Side-chain changes in a nanobody designed against a LuxR family regulator

The target is a LuxR family two-component transcriptional regulator, or possibly one domain of it.

Target sequence: MRNKEHYALKQRHMSLTPREHEVLTLAISGMLNKQIAAELGVSEITVKVHRRRVMEKMQVRSVAELVRAVERLTNSQPAE

Starting nanobody, numbered sequentially like the target: EVQLVESGGGLVQAGGSLRLSCVASGISISNSVLAWYRQPPGNERDWVATIGIRNTHYADSVKGRFTVSRDNAKNTLYLQMNSLEPEDTATYYCWDVTKLIWGQGTLVTVSS

A model of the two together, with the target as the first chain:
């Protein structure tokens, strides 16, 4: 990933609210909306709203894209 | 230095068991969402299991055979793998999802 694309991605990630960060973390860990709802103690509808906002802010269309975007954030620094 | 180090991989016959460990250093895994992923040879990483805030979760392909657990005092994540099949052959990675830190992987080879 080029440096300017990395900075844009980092800014999008930093724009998430704390609850949106929690939903992002649980979604990329493999959980479905029902499982995320149980983990956070909220309704499945609430999870869907937050997940939609995460997708919008991160400018991705799927969890698979979200995982790849987050991996690019962690791989932006020198490995090893 | 912050790192996660997996161990416990090796060669095992189908039907056998292995227990993988993932020891964290430089960070605490307490209160983190932790996951196991695996990468079969020549393929992408696949989700295996997750320790969430309150519950554990498993991919359908490993449900009933694998158990994930955490020992906060030892700063260690475990994956107990039973009834192993050749399809379970992969490099297994632990991931602190909350802190976005991957381990280096441990190879599990299941022979028929």

Every structure and effect described here is a prediction, with no input from binding experiments.

Round 1. R54K alters a CDR2 arginine that lies against the target's Glu39 and hydrogen-bonds to it through its own backbone. Predicted affinity is essentially unchanged, and the starting design remains the parent sequence. Lysine keeps the backbone bond and adds one to the main chain of target Ala38, while the binder's His57 loses its bond to Glu39. Gain and loss may roughly cancel.

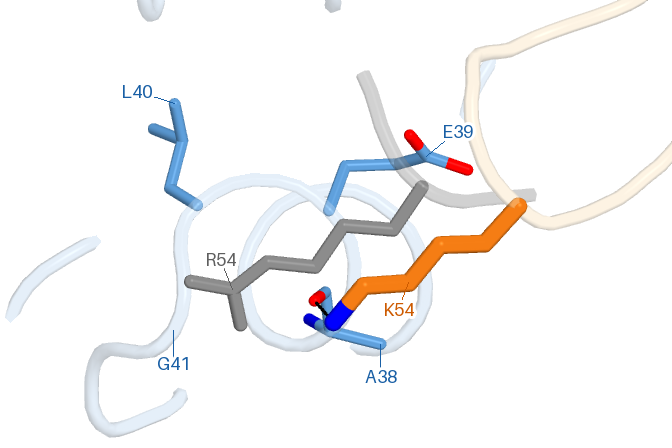
R54K near target Ala38 and Glu39, with the old side chain gray, the new one orange and target residues blue. Here and below, any dashes link polar atoms that lie close in one sampled model; the text goes by what most predictions agree on, which may be fewer bonds.

Round 2. In CDR2, T50K replaces a threonine that rests against target Ser29 and hydrogen-bonds to its backbone. The predicted effect is negative, so Thr50 stays. The variant cannot be placed reliably on the target. A long, charged lysine is probably ill suited to a spot where a short hydroxyl side chain already reaches the target's main chain.

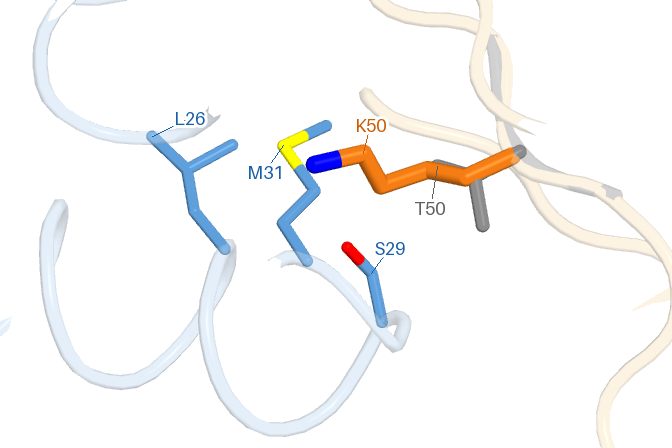
T50K laid onto the parent's pose, with target Leu26, Ser29 and Met31.

Round 3. L100N concerns a CDR3 leucine in contact with Val70 and Thr74 on a target helix. The modelled interaction gets stronger, and the change enters the parent sequence. Asparagine still touches Thr74 and now hydrogen-bonds to the backbone of Val70. Being close to leucine in size, it plausibly fills the same space while adding a polar anchor.

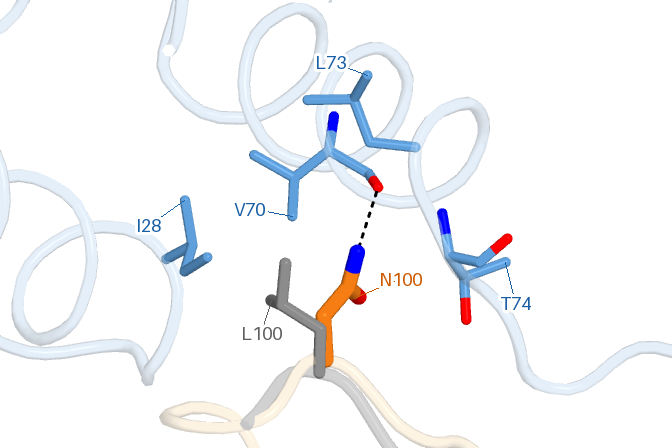
L100N beside target Ile28, Val70, Leu73 and Thr74.

Round 4. H57L+W95S changes two rings at once. His57 in CDR2 lies against target Met31 and Gln35 and hydrogen-bonds to Glu39, while Trp95 in CDR3 covers target Ile28, Val67 and Val70. Predicted affinity decreases sharply, and the pair is discarded. No dependable model of the complex emerges. Leucine cannot make the histidine's bond and serine cannot cover a hydrophobic patch, so either could be responsible.

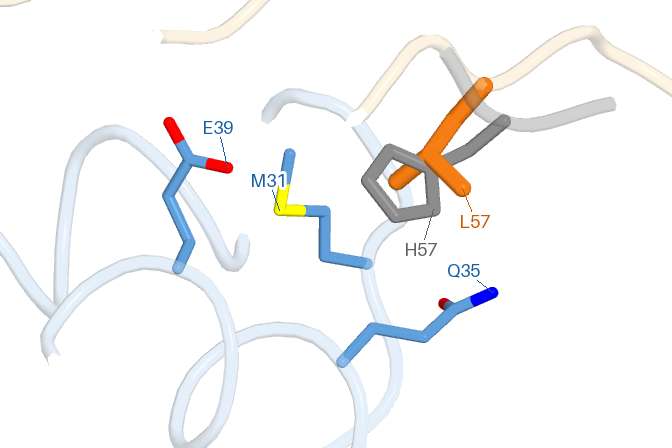
H57L with target Met31, Gln35 and Glu39.

Round 5. H57Y exchanges the same histidine, with its contacts to target Met31, Gln35 and Glu39, for a larger aromatic residue. This is predicted to boost binding, and Tyr57 is carried forward. Tyrosine preserves those contacts, including the hydrogen bond, and also leans against Glu39. The likely advantage is a broader ring that still offers a donor to the acidic residue.

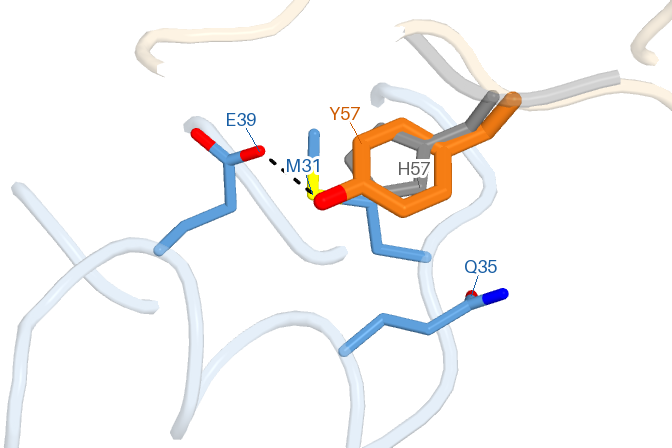
H57Y among target Met31, Gln35 and Glu39.

Round 6. G52A+Y57F adds a methyl group to CDR2 Gly52, which only grazes target Met31 and Glu39, and removes the hydroxyl from Tyr57, a hydrogen-bond partner of Glu39. The modelled interaction gets much weaker, and neither change is kept. The binder's position becomes uncertain. Phenylalanine has no side-chain donor, and alanine may crowd or strain the loop, but the effects cannot be separated.

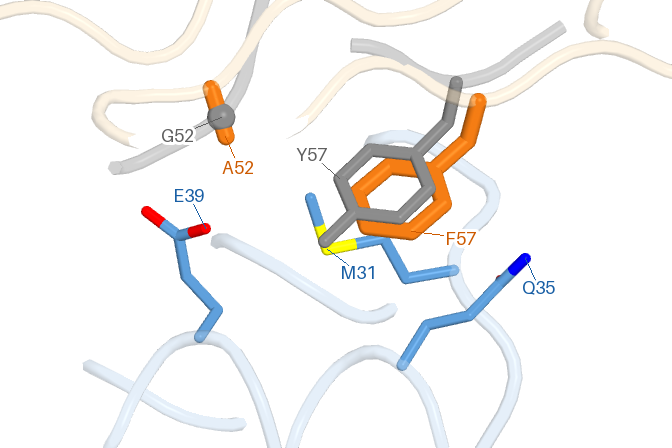
G52A+Y57F next to target Met31, Gln35 and Glu39.

Round 7. V33I+T98R enlarges both Val33 in CDR1, which sits against target Thr25 and Leu26, and Thr98 in CDR3, which just brushes Thr25. The predicted effect is strongly negative, leaving the parent sequence as it is. With no trustworthy arrangement to inspect, crowding around Thr25 by either new residue is only a guess.

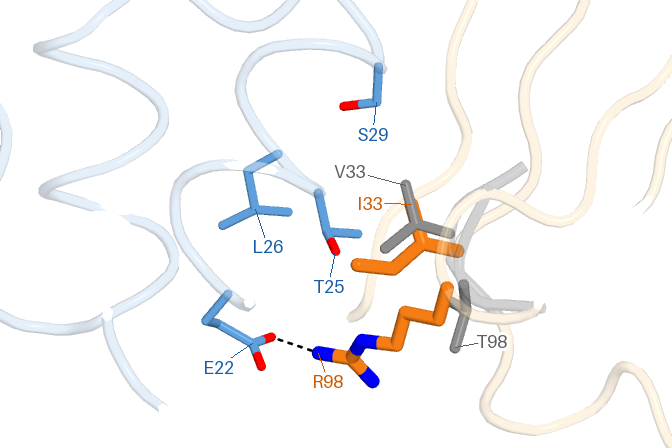
V33I+T98R facing target Glu22, Thr25, Leu26 and Ser29.

Round 8. N100H puts a ring in place of the asparagine that bonds to the backbone of target Val70 and touches Thr74. Predicted affinity decreases greatly, and Asn100 is retained. The variant finds no well-defined placement. Although histidine can donate a hydrogen bond, its rigid ring may not fit a site that accommodates leucine and asparagine.

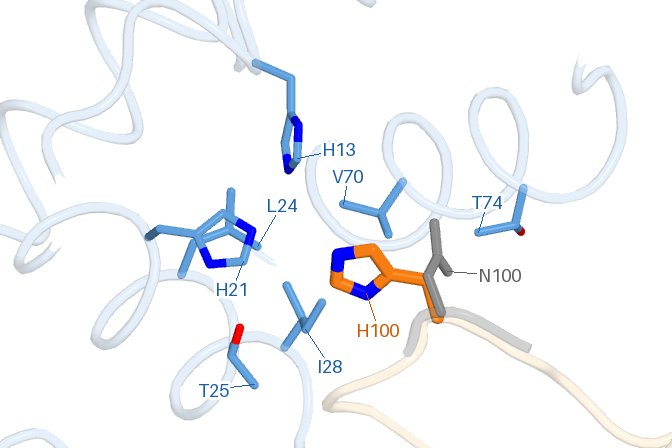
N100H with nearby target residues, including Ile28, Val70 and Thr74.

Round 9. V97G removes the side chain of a CDR3 valine nestled against target Thr25 and Ile28. It is predicted to diminish binding severely and is not adopted. The complex is no longer modelled with confidence. Glycine would leave a gap against the helix and make the loop more flexible, and both could contribute.

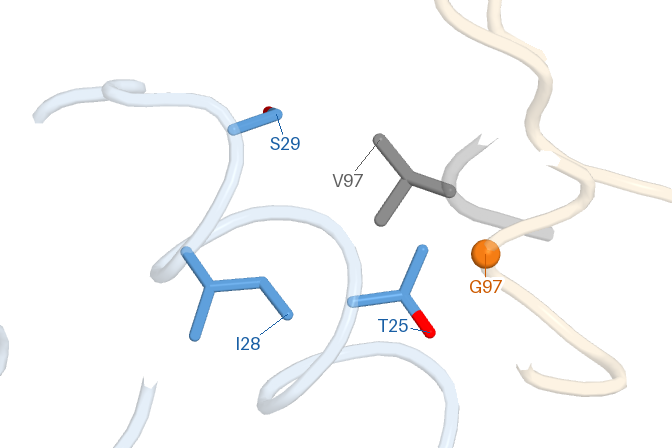
V97G opposite target Thr25, Ile28 and Ser29.

Round 10. N55G strips the side chain from a CDR2 residue whose backbone hydrogen-bonds to target Glu39. The modelled interaction gets far weaker, so the parent sequence keeps Asn55. The backbone bond survives, yet the binder shifts and its framework Trp102 loses contact with target Glu71. The local contacts do not explain this distant effect.

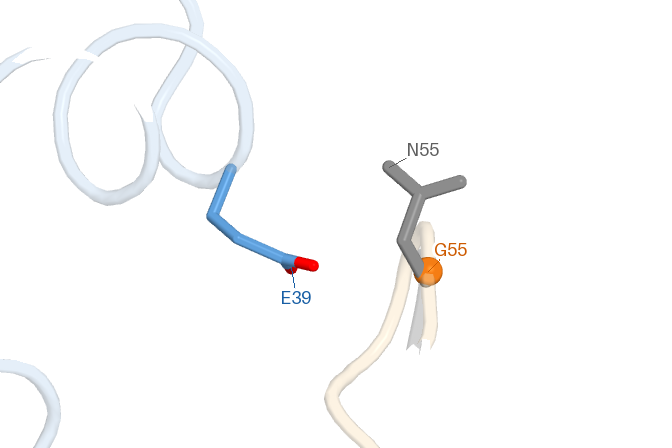
N55G beside target Glu39.

Round 11. T50D+N100S changes two residues that bond to the target's main chain, Thr50 at Ser29 and Asn100 at Val70. The predicted effect is heavily negative, and both are set aside. No reliable binding geometry results. Aspartate brings a charge and normally cannot donate a hydrogen bond, while serine may be too short to stand in for asparagine; either might suffice.

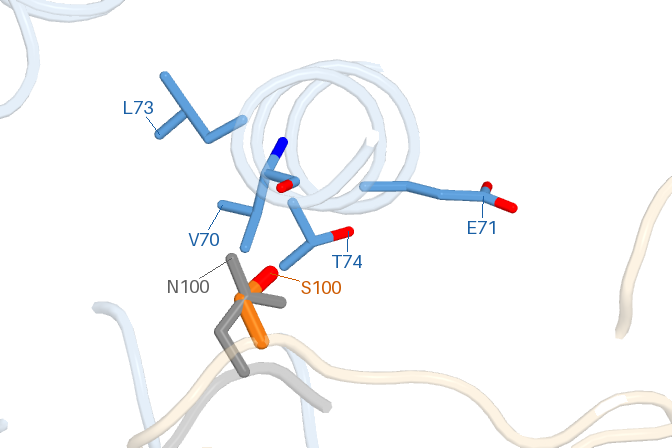
N100S laid onto the parent's pose, with target Val70, Glu71, Leu73 and Thr74.

Round 12. I53M+R54K alters neighbouring CDR2 residues whose backbones bond to target Glu39; Arg54 also rests against that residue and bonds to its main chain. Predicted affinity increases, and both changes join the parent sequence. Met53 and Lys54 make the same contacts as their predecessors, so the cause is not evident. R54K alone was neutral in round 1, but on a different parent, which leaves the credit unassigned.

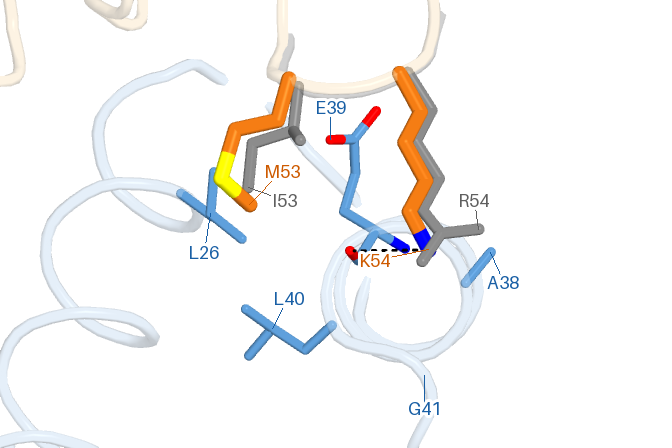
I53M+R54K near target Leu26, Ala38, Glu39 and Leu40.

Round 13. N55G is now made next to Met53 and Lys54, with Asn55 still bonding to target Glu39 through its backbone. Predicted affinity stays about level, and the parent sequence is unchanged. Glycine again preserves the bond, which needs no side chain. The contrast with round 10 suggests that tolerance of glycine depends on the neighbouring loop residues.

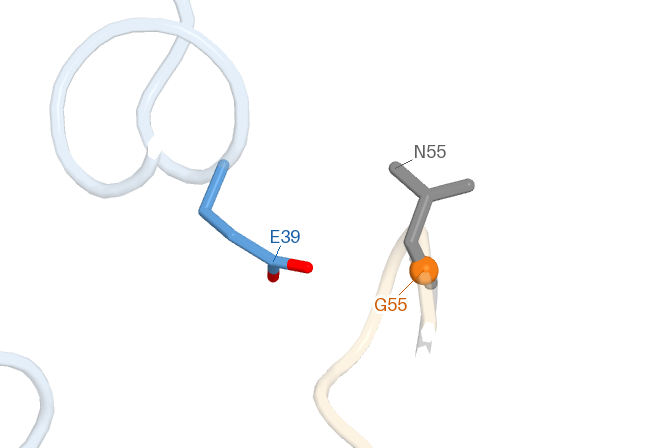
N55G in the loop carrying Met53 and Lys54, with target Glu39.

Round 14. Y57K substitutes lysine for the tyrosine that spans target Met31, Gln35 and Glu39 and hydrogen-bonds to the last of these. The change is predicted to diminish binding drastically, so Tyr57 remains. The variant has no credible placement. Lysine could in principle pair with Glu39, but charge apparently cannot replace the flat, polar ring that histidine and tyrosine provide.

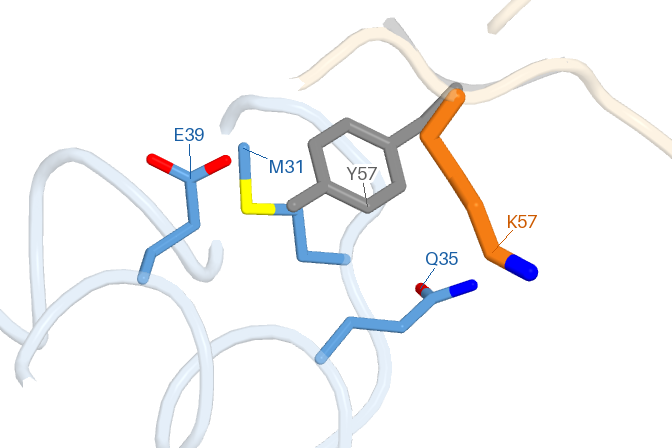
Y57K laid onto the parent's pose, with target Met31, Gln35 and Glu39.

Round 15. V33I+T98W again lengthens Val33, which meets target Thr25 and Leu26, and this time puts tryptophan at Thr98, on the fringe of Thr25. The modelled interaction gets much weaker, and the pair is dropped. The binder's placement is unresolved. Isoleucine is shared with round 7, but both rounds also add bulk at position 98, so neither isolates the cause.

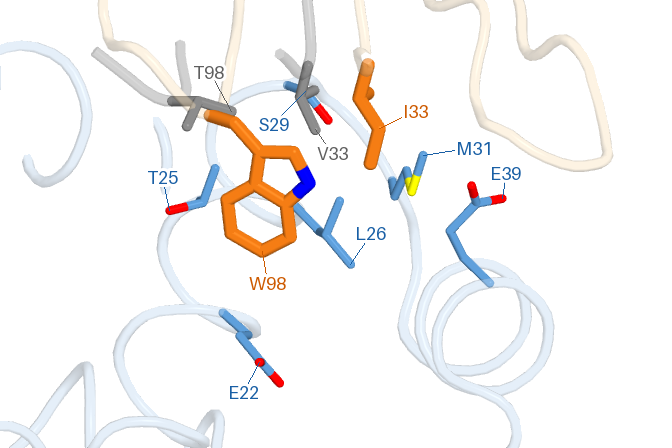
V33I+T98W with nearby target residues, including Glu22, Thr25, Leu26 and Ser29.

Round 16. T50S takes a methyl group from the threonine that touches target Ser29 and bonds to its backbone. The predicted effect is strongly positive, and Ser50 becomes part of the parent sequence. Serine keeps both interactions, while the binder's Tyr37 gains contact with target Val67 and its Trp95 with target Val70. The smaller side chain may let the binder settle more closely, consistent with the poor showing of larger residues here.

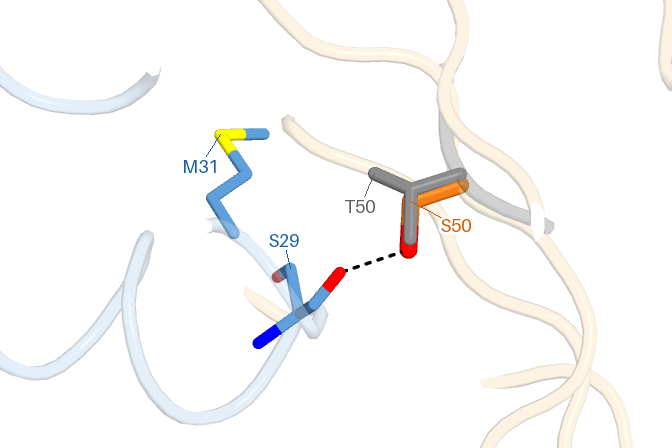
T50S next to target Ser29 and Met31.

Round 17. V33M changes only the valine against target Thr25 and Leu26. Predicted affinity decreases steeply, and Val33 is kept. Methionine still meets Thr25 but trades Leu26 for target Ser29 and Met31. The binder's Met53 and Lys54 lose their backbone bonds to Glu39, and Lys54 also loses a bond to target Ala38. The longer side chain seems to displace CDR2 from its anchorage.

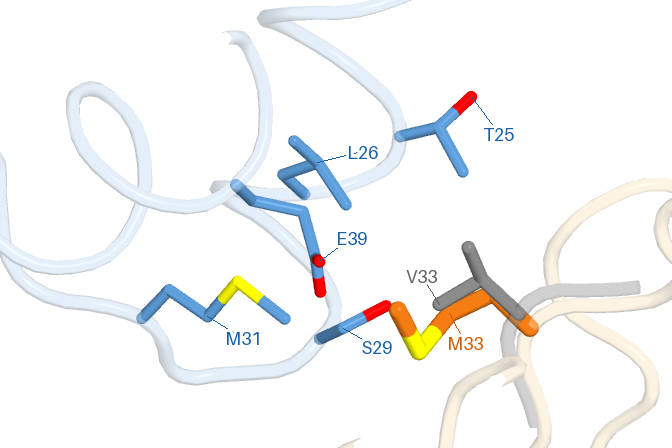
V33M among target Thr25, Leu26, Ser29, Met31 and Glu39.

Round 18. S50N+V97Y enlarges Ser50, bonded to the backbone of target Ser29, and Val97, which adjoins target Thr25 and Ile28. The pair is predicted to diminish binding substantially and is not carried forward. No convincing complex is obtained. Either asparagine or tyrosine could overfill a site that a compact residue serves well.

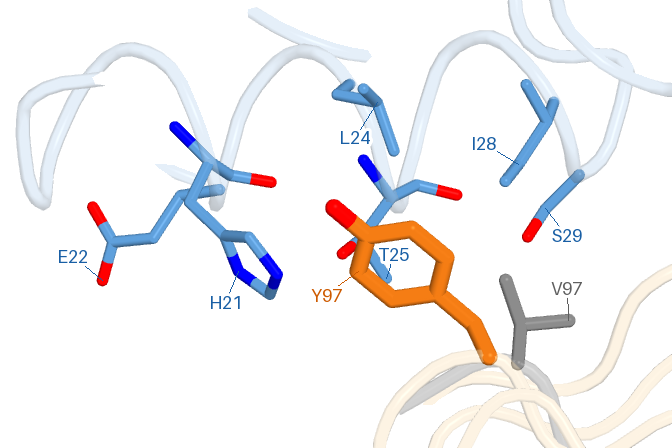
V97Y laid onto the parent's pose, with target residues including Thr25, Ile28 and Ser29.

Round 19. N100A shortens the asparagine that touches target Thr74 and bonds to the main chain of Val70. The modelled interaction gets far weaker, and Asn100 stays. The binding arrangement becomes doubtful. Since leucine served here without a side-chain hydrogen bond, alanine probably suffers from lacking reach as well as the amide.

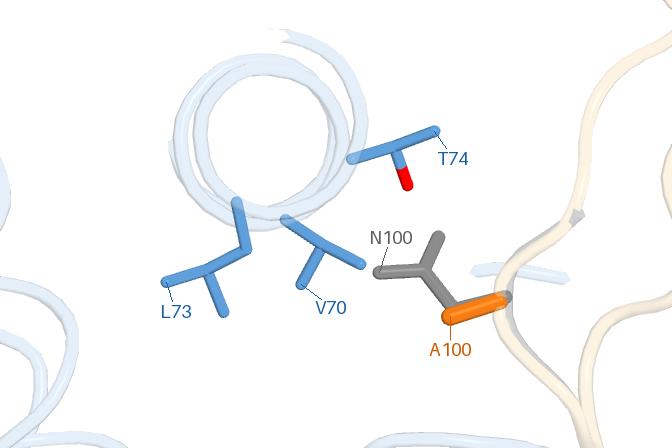
N100A laid onto the parent's pose, with target Val70, Leu73 and Thr74.

The best design overall is the parent sequence from round 16, carrying T50S+I53M+R54K+H57Y+L100N. Its predicted affinity is far higher than that of the starting design, and its interface is modelled with confidence.

Final sequence: EVQLVESGGGLVQAGGSLRLSCVASGISISNSVLAWYRQPPGNERDWVASIGMKNTYYADSVKGRFTVSRDNAKNTLYLQMNSLEPEDTATYYCWDVTKNIWGQGTLVTVSS

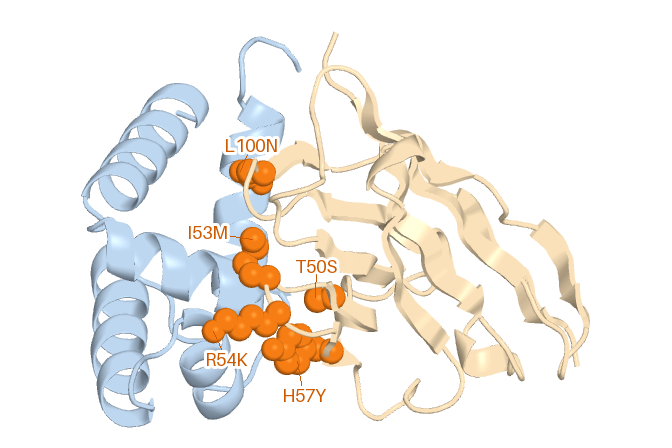
The final complex, with the target pale blue, the binder pale orange and side chains that differ from the start as orange spheres.

The predictions favor a binder that engages the target's exposed main chain. The binder's Tyr37 bonds to the backbone of Ile28, its Trp47 and Ser50 to that of Ser29, and its Asn100 to that of Val70. Position 50 does best with a minimal hydroxyl side chain, and position 100 with a medium-sized amide. Target Glu39 is another anchor, held by the backbone of binder residues 53 to 55 and by Tyr57, where a ring able to hydrogen-bond is preferred.

Nonpolar contacts complete the fit. The binder's Trp95 covers target Ile28, Val67 and Val70, and its compact Val33 and Val97 flank target Thr25. In the framework, Glu44 and Arg45 form salt bridges with target Arg68 and Glu71 respectively, although neither position is varied here.

Single changes argue against lysine at binder positions 50 and 57, methionine at 33, glycine at 97, and histidine or alanine at 100, while glycine at 55 is at best neutral. Shrinking Trp95 and enlarging positions 52, 97 or 98 fare badly only as parts of paired changes, so those cautions are less certain.